# A nanobody against a DnaB-like helicase domain

The target is a DnaB-like helicase N-terminal domain-containing protein from Escherichia.

Target sequence: MAEVSVLCAYEAEQAVLGGLMLENERWDEVVLILNPDDFYVAPHRAIFRAMSELAVNGQPLDLITLSEHLEHQGRLDVLGGFAYLAELSKNTPSAANIMAYAGIVVEKSVLRQLQATGNTLIADVAAPNATSRDVLDTAERRLFVLAQNRTLRERTEASLSSALDTVLQQLESVL

Starting nanobody, numbered sequentially along the chain: DVQLVESGGGLVQPGGSLRLSCAASESISDDDDMAWYRQGPGEQRELVAVIWDGNAKGYADSVKGRFTISRDNAKNMVYLLMSNLRPEDTAVYYCNRWDEDPWGQGTQVTVSS

The two are predicted to dock like this:
């Protein structure tokens, strides 16, 4: 297996979650490119899901609201308790670079999915009664899904970046 | 629906040990997050332990240090090793995927002097 640091961006995951707790409104940007399953660290996936639940209900994502939500569900202890959520908030100095960190989390997620697809292919080839038709069909389907999801994320990021560049250029020309 | 069968419960004295087993009818991969829940007499269901991908584990404070969750994906099995049992651990224990309601009948654990 590859080292955790190669396939995981632990600090980037913490910075995304901490940044969302500091500036809740950044949720609308982050959720466009991140899903819970993009987080490598299992408690981080659960925390992001809890943030999604709060956001859907129009509630804040701050440390107190998030911890109370998880405690009500009986999940806070298993995720590291209030202390871990407080550490996420404390160790994140600002949300200014949150989208860059989200991009790193996404990139590592795609790499992990590619690795998993390769491992499944090797296992499928070695399986009893394997046929080249079935193994190839499965591998093609899995890679197609990965490629489609990556293309959608790239289009979304490019659209946002292009809109921002246009606004900045307009501001610069006025100045 | 997921088919999960819990077993291993029984009557045990305080301080005793039991190992609960959960057999899944579907393949359990390393990506599946599995959990044990329990519901005591007249109590709401509570989450007891979780095992996530990569063998990361989480426990309720009430069972930390006494219970150990584990899995054997080759056998499609999840286990809960319960040690130093107390009367308060008396409950029906359920296995399920993380974030899902229990579906099985569970296995009764009774801790009684």
């Amino acid at each position: 297996m590859a080292e955790v640091s190669v396939l995981c961006a632990y600090e980037a995951e913490q910075a995304v979650l901490g940044g969302l707790m500091l500036e809740n409104e950044r949720w609308d940007e982050v959720v466009l490119i991140l899903n819970p399953d993009d987080f490598y660290v299992a408690p981080h996936r659960a925390i992001f899901r809890a943030m999604s639940e709060l956001a859907v209900n129009g509630q804040p994502l701050d440390l107190i609201t998030l911890s109370e939500h998880l405690e009500h569900q009986g999940r806070l202890d298993v995720l590291g308790g209030f202390a871990y959520l407080a550490e996420l908030s404390k160790n994140t100095p600002s949300a200014a670079n949150i989208m860059a960190y989200a991009g790193i989390v996404v990139e590592k997620s795609v790499l992990r999915q590619l690795q998993a697809t390769g491992n499944t292919l090797i296992a499928d080839v070695a399986a009893p009664n394997a046929t080249s038709r079935d193994v190839l069909d499965t591998a093609e389907r899995r890679l197609f899904v990965l490629a489609q999801n990556r293309t959608l994320r790239e289009r979304t990021e490019a659209s946002l970046s292009s809109a921002l560049d246009t606004v900045l250029q307009q501001l610069e020309s006025v100045l | 629906d997921v088919q999960l069968v819990e077993s291993g419960g029984g009557l045990v004295q305080p301080g005793g040990s039991l190992r609960l087993s959960c057999a899944a009818s579907e393949s359990i991969s390393d990506d599946d997050d599995m959990a044990w829940y329990r519901q005591g007499p007249g109590e709401q269901r509570e989450l007891v332990a979780v095992i996530w991908d990569g063998n990361a584990k989480g426990y309720a404070d009430s069972v930390k240090g006494r219970f150990t969750i584990s899995r054997d994906n080759a056998k499609n099995m999840v286990y809960l090793l319960m040690s130093n049992l107390r009367p308060e651990d008396t409950a029906v224990y359920y296995c399920n995927r993380w974030d899902e309601d229990p579906w099985g009948q569970g296995t009764q654990v009774t801790v009684s002097s």

All structures and binding effects here come from computation rather than measurement.

## CDR2 and its neighbors

Q: Binder Gly58, in CDR2, just grazes target Val78. If the binder carries Gly58 to Val, does predicted binding get stronger?

A: No, it weakens instead, and the complex cannot be modelled reliably. This position may have little room for a side chain, or may need glycine's backbone freedom. The starting design remains the running best.

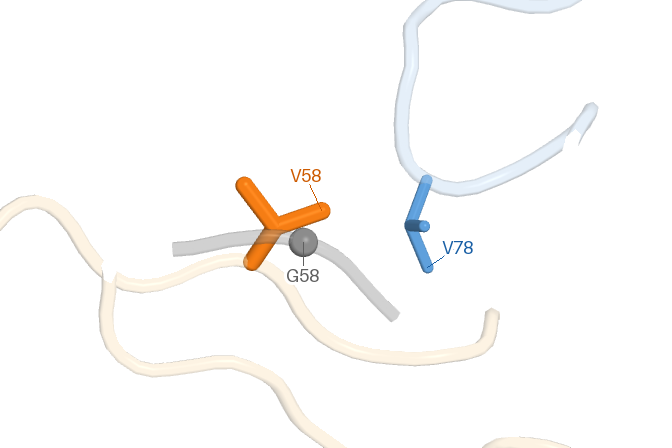
Binder Gly58 to Val beside target Val78, with the old side chain gray, the new one orange and target residues blue. The close-ups each come from a single predicted structure, whose polar contacts are dashed; only those that persist from model to model count as bonds in the text.

Q: Binder Gly54 and Asn55 make no lasting target contact. If you try Gly54 to Val with Asn55 to Phe, what outcome do you anticipate?

A: A predicted decline, so both changes are dropped. The docking becomes uncertain, leaving no contacts to explain the result or separate the changes.

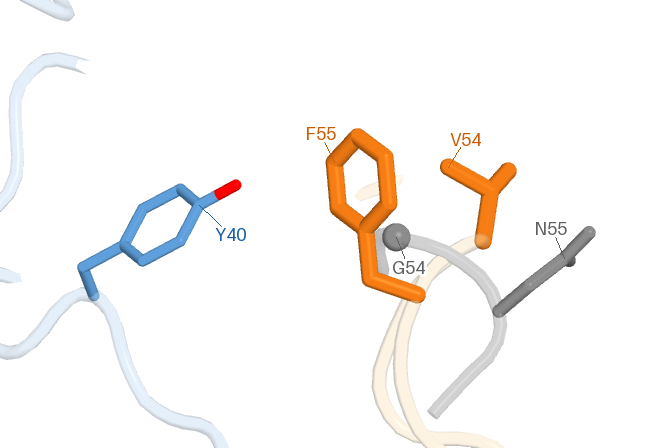
Binder Gly54 to Val and Asn55 to Phe near target Tyr40.

Q: Binder Asp53 forms a salt bridge with target Arg45. What does Asp53 to Thr do to the interaction?

A: Nothing notable; the predicted interaction holds. Neutral threonine only brushes Arg45, so this salt bridge seems dispensable, perhaps because binder Asp33 also pairs with that arginine. The running best keeps Asp53.

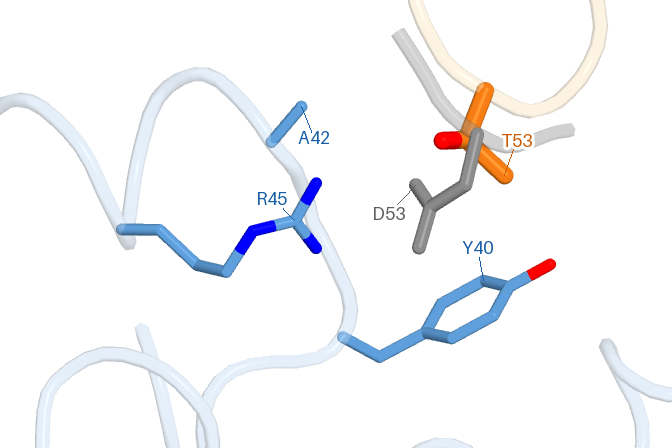
Binder Asp53 to Thr with target Tyr40, Ala42 and Arg45.

Q: Binder Gly58 lightly touches target Val78, and binder Tyr59 skims target Asp77 and Val78. Would Gly58 to Arg with Tyr59 to Gln strengthen binding?

A: No, predicted binding weakens, and the variant is set aside without a dependable structure. Arginine might have paired with Asp77, but the result again suggests little tolerance for a side chain at 58. Losing the tyrosine could also matter.

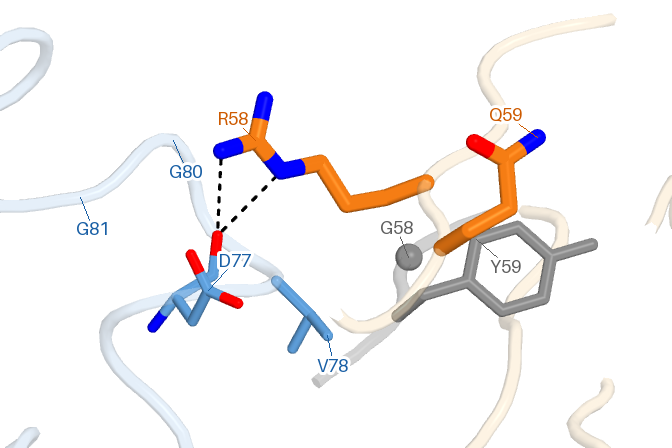
Binder Gly58 to Arg and Tyr59 to Gln near target Asp77, Val78, Gly80 and Gly81.

## Charged and aromatic contacts across the CDRs

Q: Binder Asp33, in CDR1, makes a salt bridge to target Arg45. What would you expect from Asp33 to Asn?

A: A decline in predicted binding, with no clear docking. Asparagine keeps the shape but removes the negative charge, so this charge pair probably matters more than the one at 53. Asp33 stays.

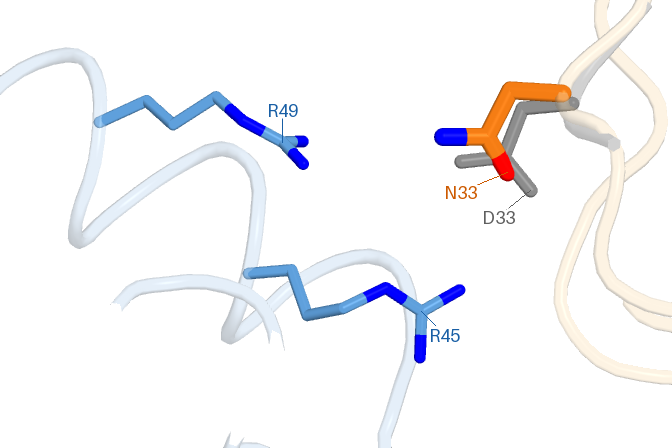
Binder Asp33 to Asn, laid onto the earlier design's pose, with target Arg45 and Arg49.

Q: Binder Trp52, in CDR2, lies against target Ala42, Pro43, Val78 and Leu79. Say what Trp52 to Ile does to the interaction.

A: It loosens the predicted interaction, and the binder's placement becomes doubtful. Isoleucine is nonpolar too, but probably too small to span this patch as the broad indole ring does. Trp52 stays.

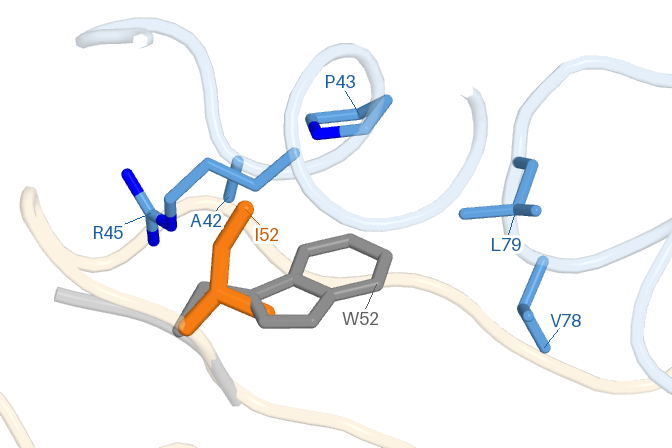
Binder Trp52 to Ile, laid onto the earlier design's pose, with target Ala42, Pro43, Arg45, Val78 and Leu79.

Q: Binder Asp33 pairs with target Arg45, while Trp98, in CDR3, rests on target Arg75 and Val78. Does Asp33 to Asn with Trp98 to Tyr make binding stronger?

A: No, it is predicted to weaken, and no trustworthy structure emerges. Asn33 is already unfavorable alone, so we learn only that the smaller ring at 98 does not rescue it. Neither change is kept.

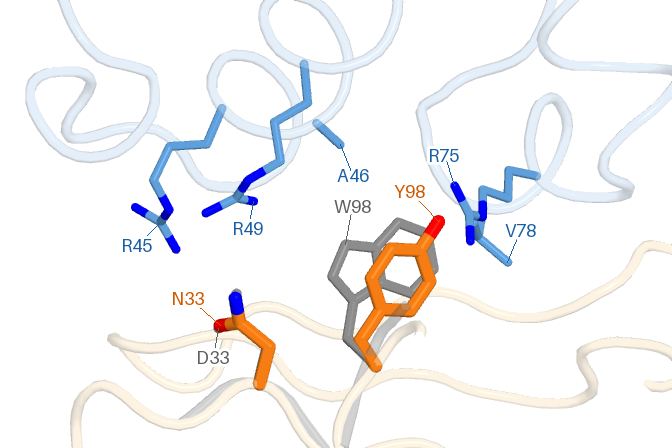
Binder Asp33 to Asn and Trp98 to Tyr, laid onto the earlier design's pose, with target Arg45, Arg75 and Val78.

## CDR2 and the surrounding surface

Q: Neither Asn55 nor Lys57 of the binder touches the target consistently. If you try Asn55 to Phe with Lys57 to Pro, what do you anticipate?

A: A predicted improvement, and this variant becomes the running best. Phe55 settles against target Val41 and Pro43, and binder Trp52 gains a hydrogen bond to the backbone of target Val78. Pro57 makes no steady contact. The ring plausibly buries nonpolar surface while proline stiffens the loop, but neither earns the credit alone, especially as Phe55 also appears in the unfavorable pairing with Val54.

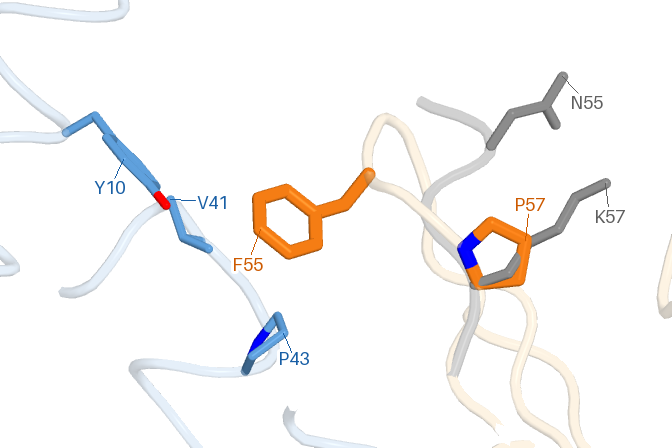
Binder Asn55 to Phe and Lys57 to Pro, with the old binder laid onto the new pose, near target Tyr10, Val41 and Pro43.

Q: Binder Gly58 grazes target Val78, and Asp99, in CDR3, forms a salt bridge with target Arg75. What does Gly58 to Tyr with Asp99 to Gly do?

A: It greatly loosens the predicted interaction, leaving the docking unresolved. Bulk at 58 and the missing charge at 99 are both plausible causes, and this variant cannot tell them apart. Both changes are discarded.

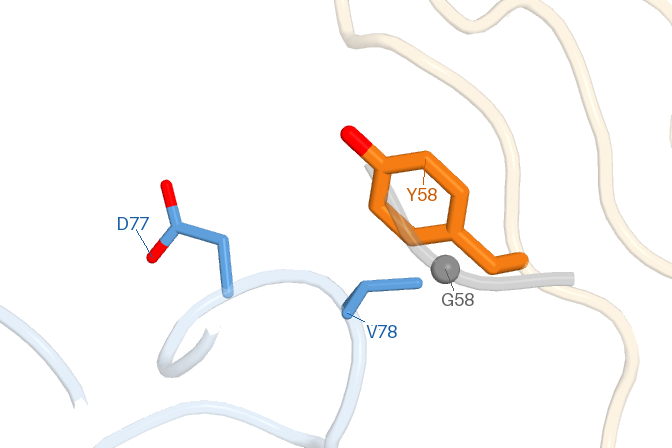
Binder Gly58 to Tyr beside target Asp77 and Val78.

Q: Binder Val50, in CDR2, presses against target Val78. If the binder carries Val50 to Ala, does binding get stronger?

A: Yes, it gets stronger in the prediction, and Ala50 joins the running best. Alanine hardly reaches Val78, but other contacts shift. Binder Asp33 now meets target Ala42, framework Leu47 meets target Arg75, and Asp53 meets target Tyr40. Binder Asp61 and Trp98 lose their packing against target Asp77 and Val78, respectively. The smaller side chain may let the nanobody seat itself better.

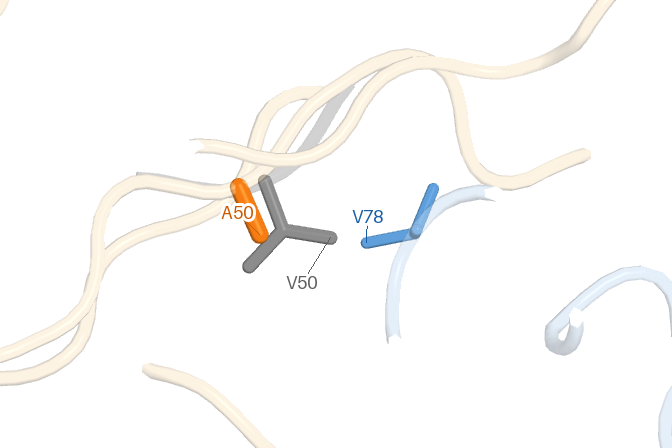
Binder Val50 to Ala beside target Val78.

Q: Binder Trp52 covers target Ala42, Pro43, Val78 and Leu79 and hydrogen bonds to the Val78 backbone. What outcome do you anticipate for Trp52 to Leu?

A: A large predicted decline, with no reliable placement. Like isoleucine, leucine lacks both the wide ring and its hydrogen-bonding NH, which likely explains the loss. The running best is unchanged.

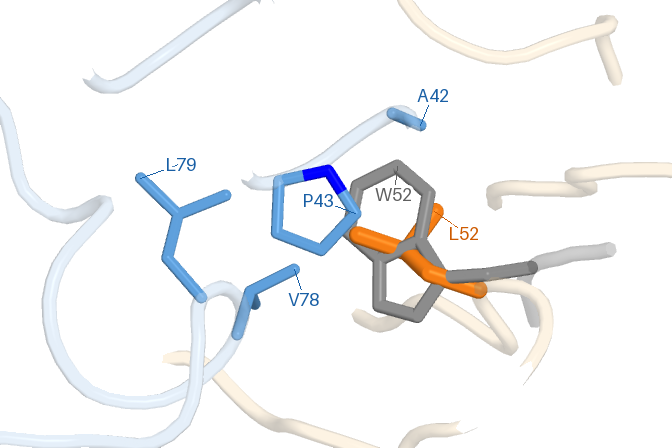
Binder Trp52 to Leu with target Ala42, Pro43, Val78 and Leu79.

Q: Binder Ala50 skims target Val78, and Phe55 now contacts target Val41, Pro43, Leu79, Gly80 and Tyr84. Say what Ala50 to Val with Phe55 to Ser does.

A: It sharply loosens the predicted interaction, and neither change is kept. Val50 presses on Val78 again, while Ser55 only brushes Val41 and Pro43. Binder Asp33 loses its packing with target Ala42, and Asp53 loses its packing and hydrogen bond with target Tyr40. Binder Asp61 regains packing with target Asp77, and Trp98 reaches target Ala46. Restoring valine undoes an earlier gain, and small, polar serine probably adds to the cost by uncovering the nonpolar patch.

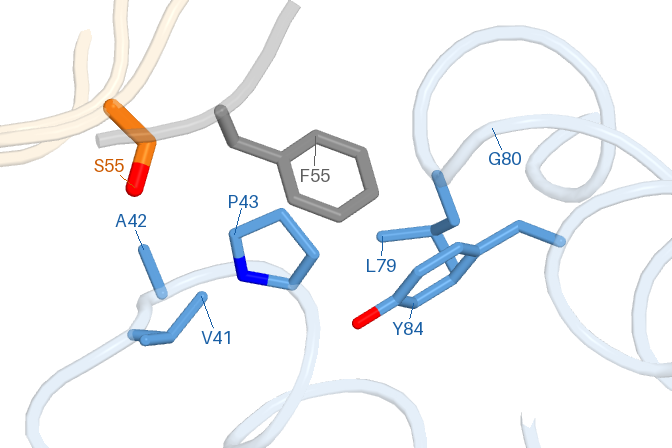
Binder Phe55 to Ser with target Val41, Ala42, Pro43, Leu79, Gly80 and Tyr84.

Q: In the running best, binder Asp53 lies against target Tyr40 and hydrogen bonds to it. Would Asp53 to Ala strengthen binding?

A: No, predicted binding stays about the same. Alanine keeps only a faint contact with Tyr40. As with threonine, the aspartate's polar interactions seem to add little, perhaps because water can replace them. Asp53 is retained.

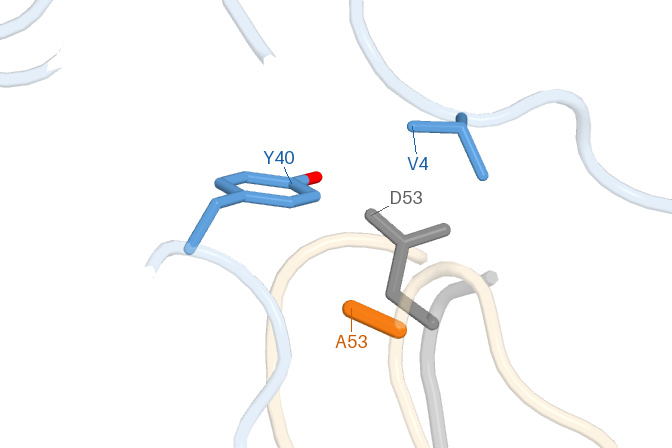
Binder Asp53 to Ala near target Val4 and Tyr40.

Q: Binder Trp52 still spans target Ala42, Pro43, Val78 and Leu79, with its hydrogen bond to the Val78 backbone. What would you expect from Trp52 to Met?

A: A steep decline in predicted binding, and the docking turns uncertain. Methionine is long and flexible, but apparently cannot replace a flat ring that also donates a hydrogen bond. Trp52 stays.

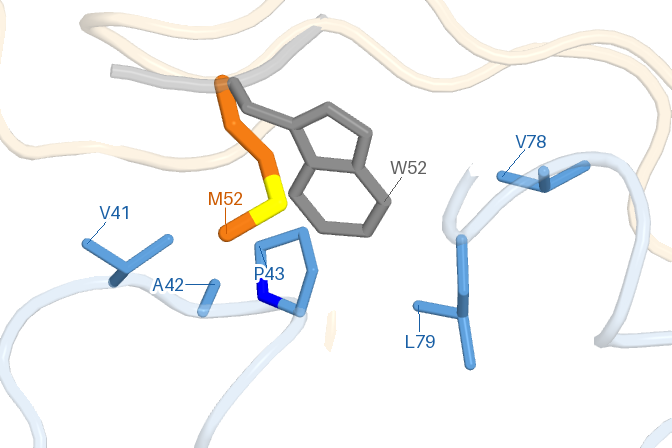
Binder Trp52 to Met, laid onto the earlier design's pose, with target Val41, Ala42, Pro43, Val78 and Leu79.

Q: Binder Gly54 now makes slight contact with target Tyr10. What does Gly54 to Val do to the interaction?

A: It tightens the predicted interaction, giving a new running best. Val54 nestles against target Tyr10, Tyr40 and Val41, likely filling nonpolar space that glycine leaves empty. Val54 and Phe55 fare worse together in the starting design, so Pro57, Ala50 or both may position the loop to use them.

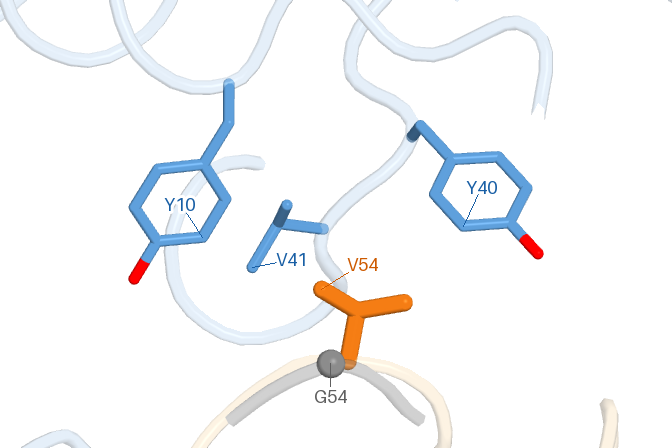
Binder Gly54 to Val with target Tyr10, Tyr40 and Val41.

## What this target wants from a binder

The best design overall carries Ala50, Val54, Phe55 and Pro57. It is predicted to bind far better than the start, with a confidently modelled interface.

Final sequence: DVQLVESGGGLVQPGGSLRLSCAASESISDDDDMAWYRQGPGEQRELVAAIWDVFAPGYADSVKGRFTISRDNAKNMVYLLMSNLRPEDTAVYYCNRWDEDPWGQGTQVTVSS

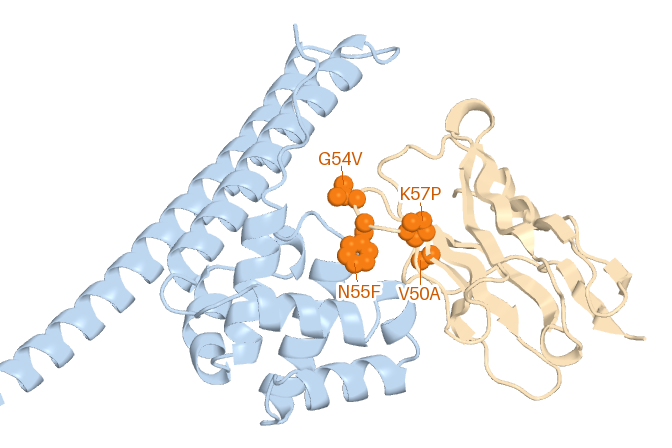
The whole final complex, with the target pale blue, the binder pale orange and side chains that differ from the start as orange spheres.

The predictions favor a nonpolar CDR2 face centered on Trp52, which covers target Ala42, Pro43, Val78 and Leu79 and hydrogen bonds to the Val78 backbone. Val54 extends that face to target Tyr10, Tyr40 and Val41, and the Phe55 ring reaches target Val41, Pro43, Leu79, Gly80 and Tyr84. This pair is favored alongside a small residue at 50 and proline at 57, though proline's own contribution is untested.

They also favor a negative charge at binder position 33, facing target Arg45. Binder Asp99 pairs with target Arg75, and Trp98 lies against target Arg75, Val78 and Leu79; both are sensible to keep, although neither is changed alone. Binder position 53 is more forgiving, tolerating threonine or alanine.

The predictions argue against aliphatic replacements for Trp52, neutralizing Asp33, adding a side chain at Gly58, and restoring Val50 while shrinking Phe55.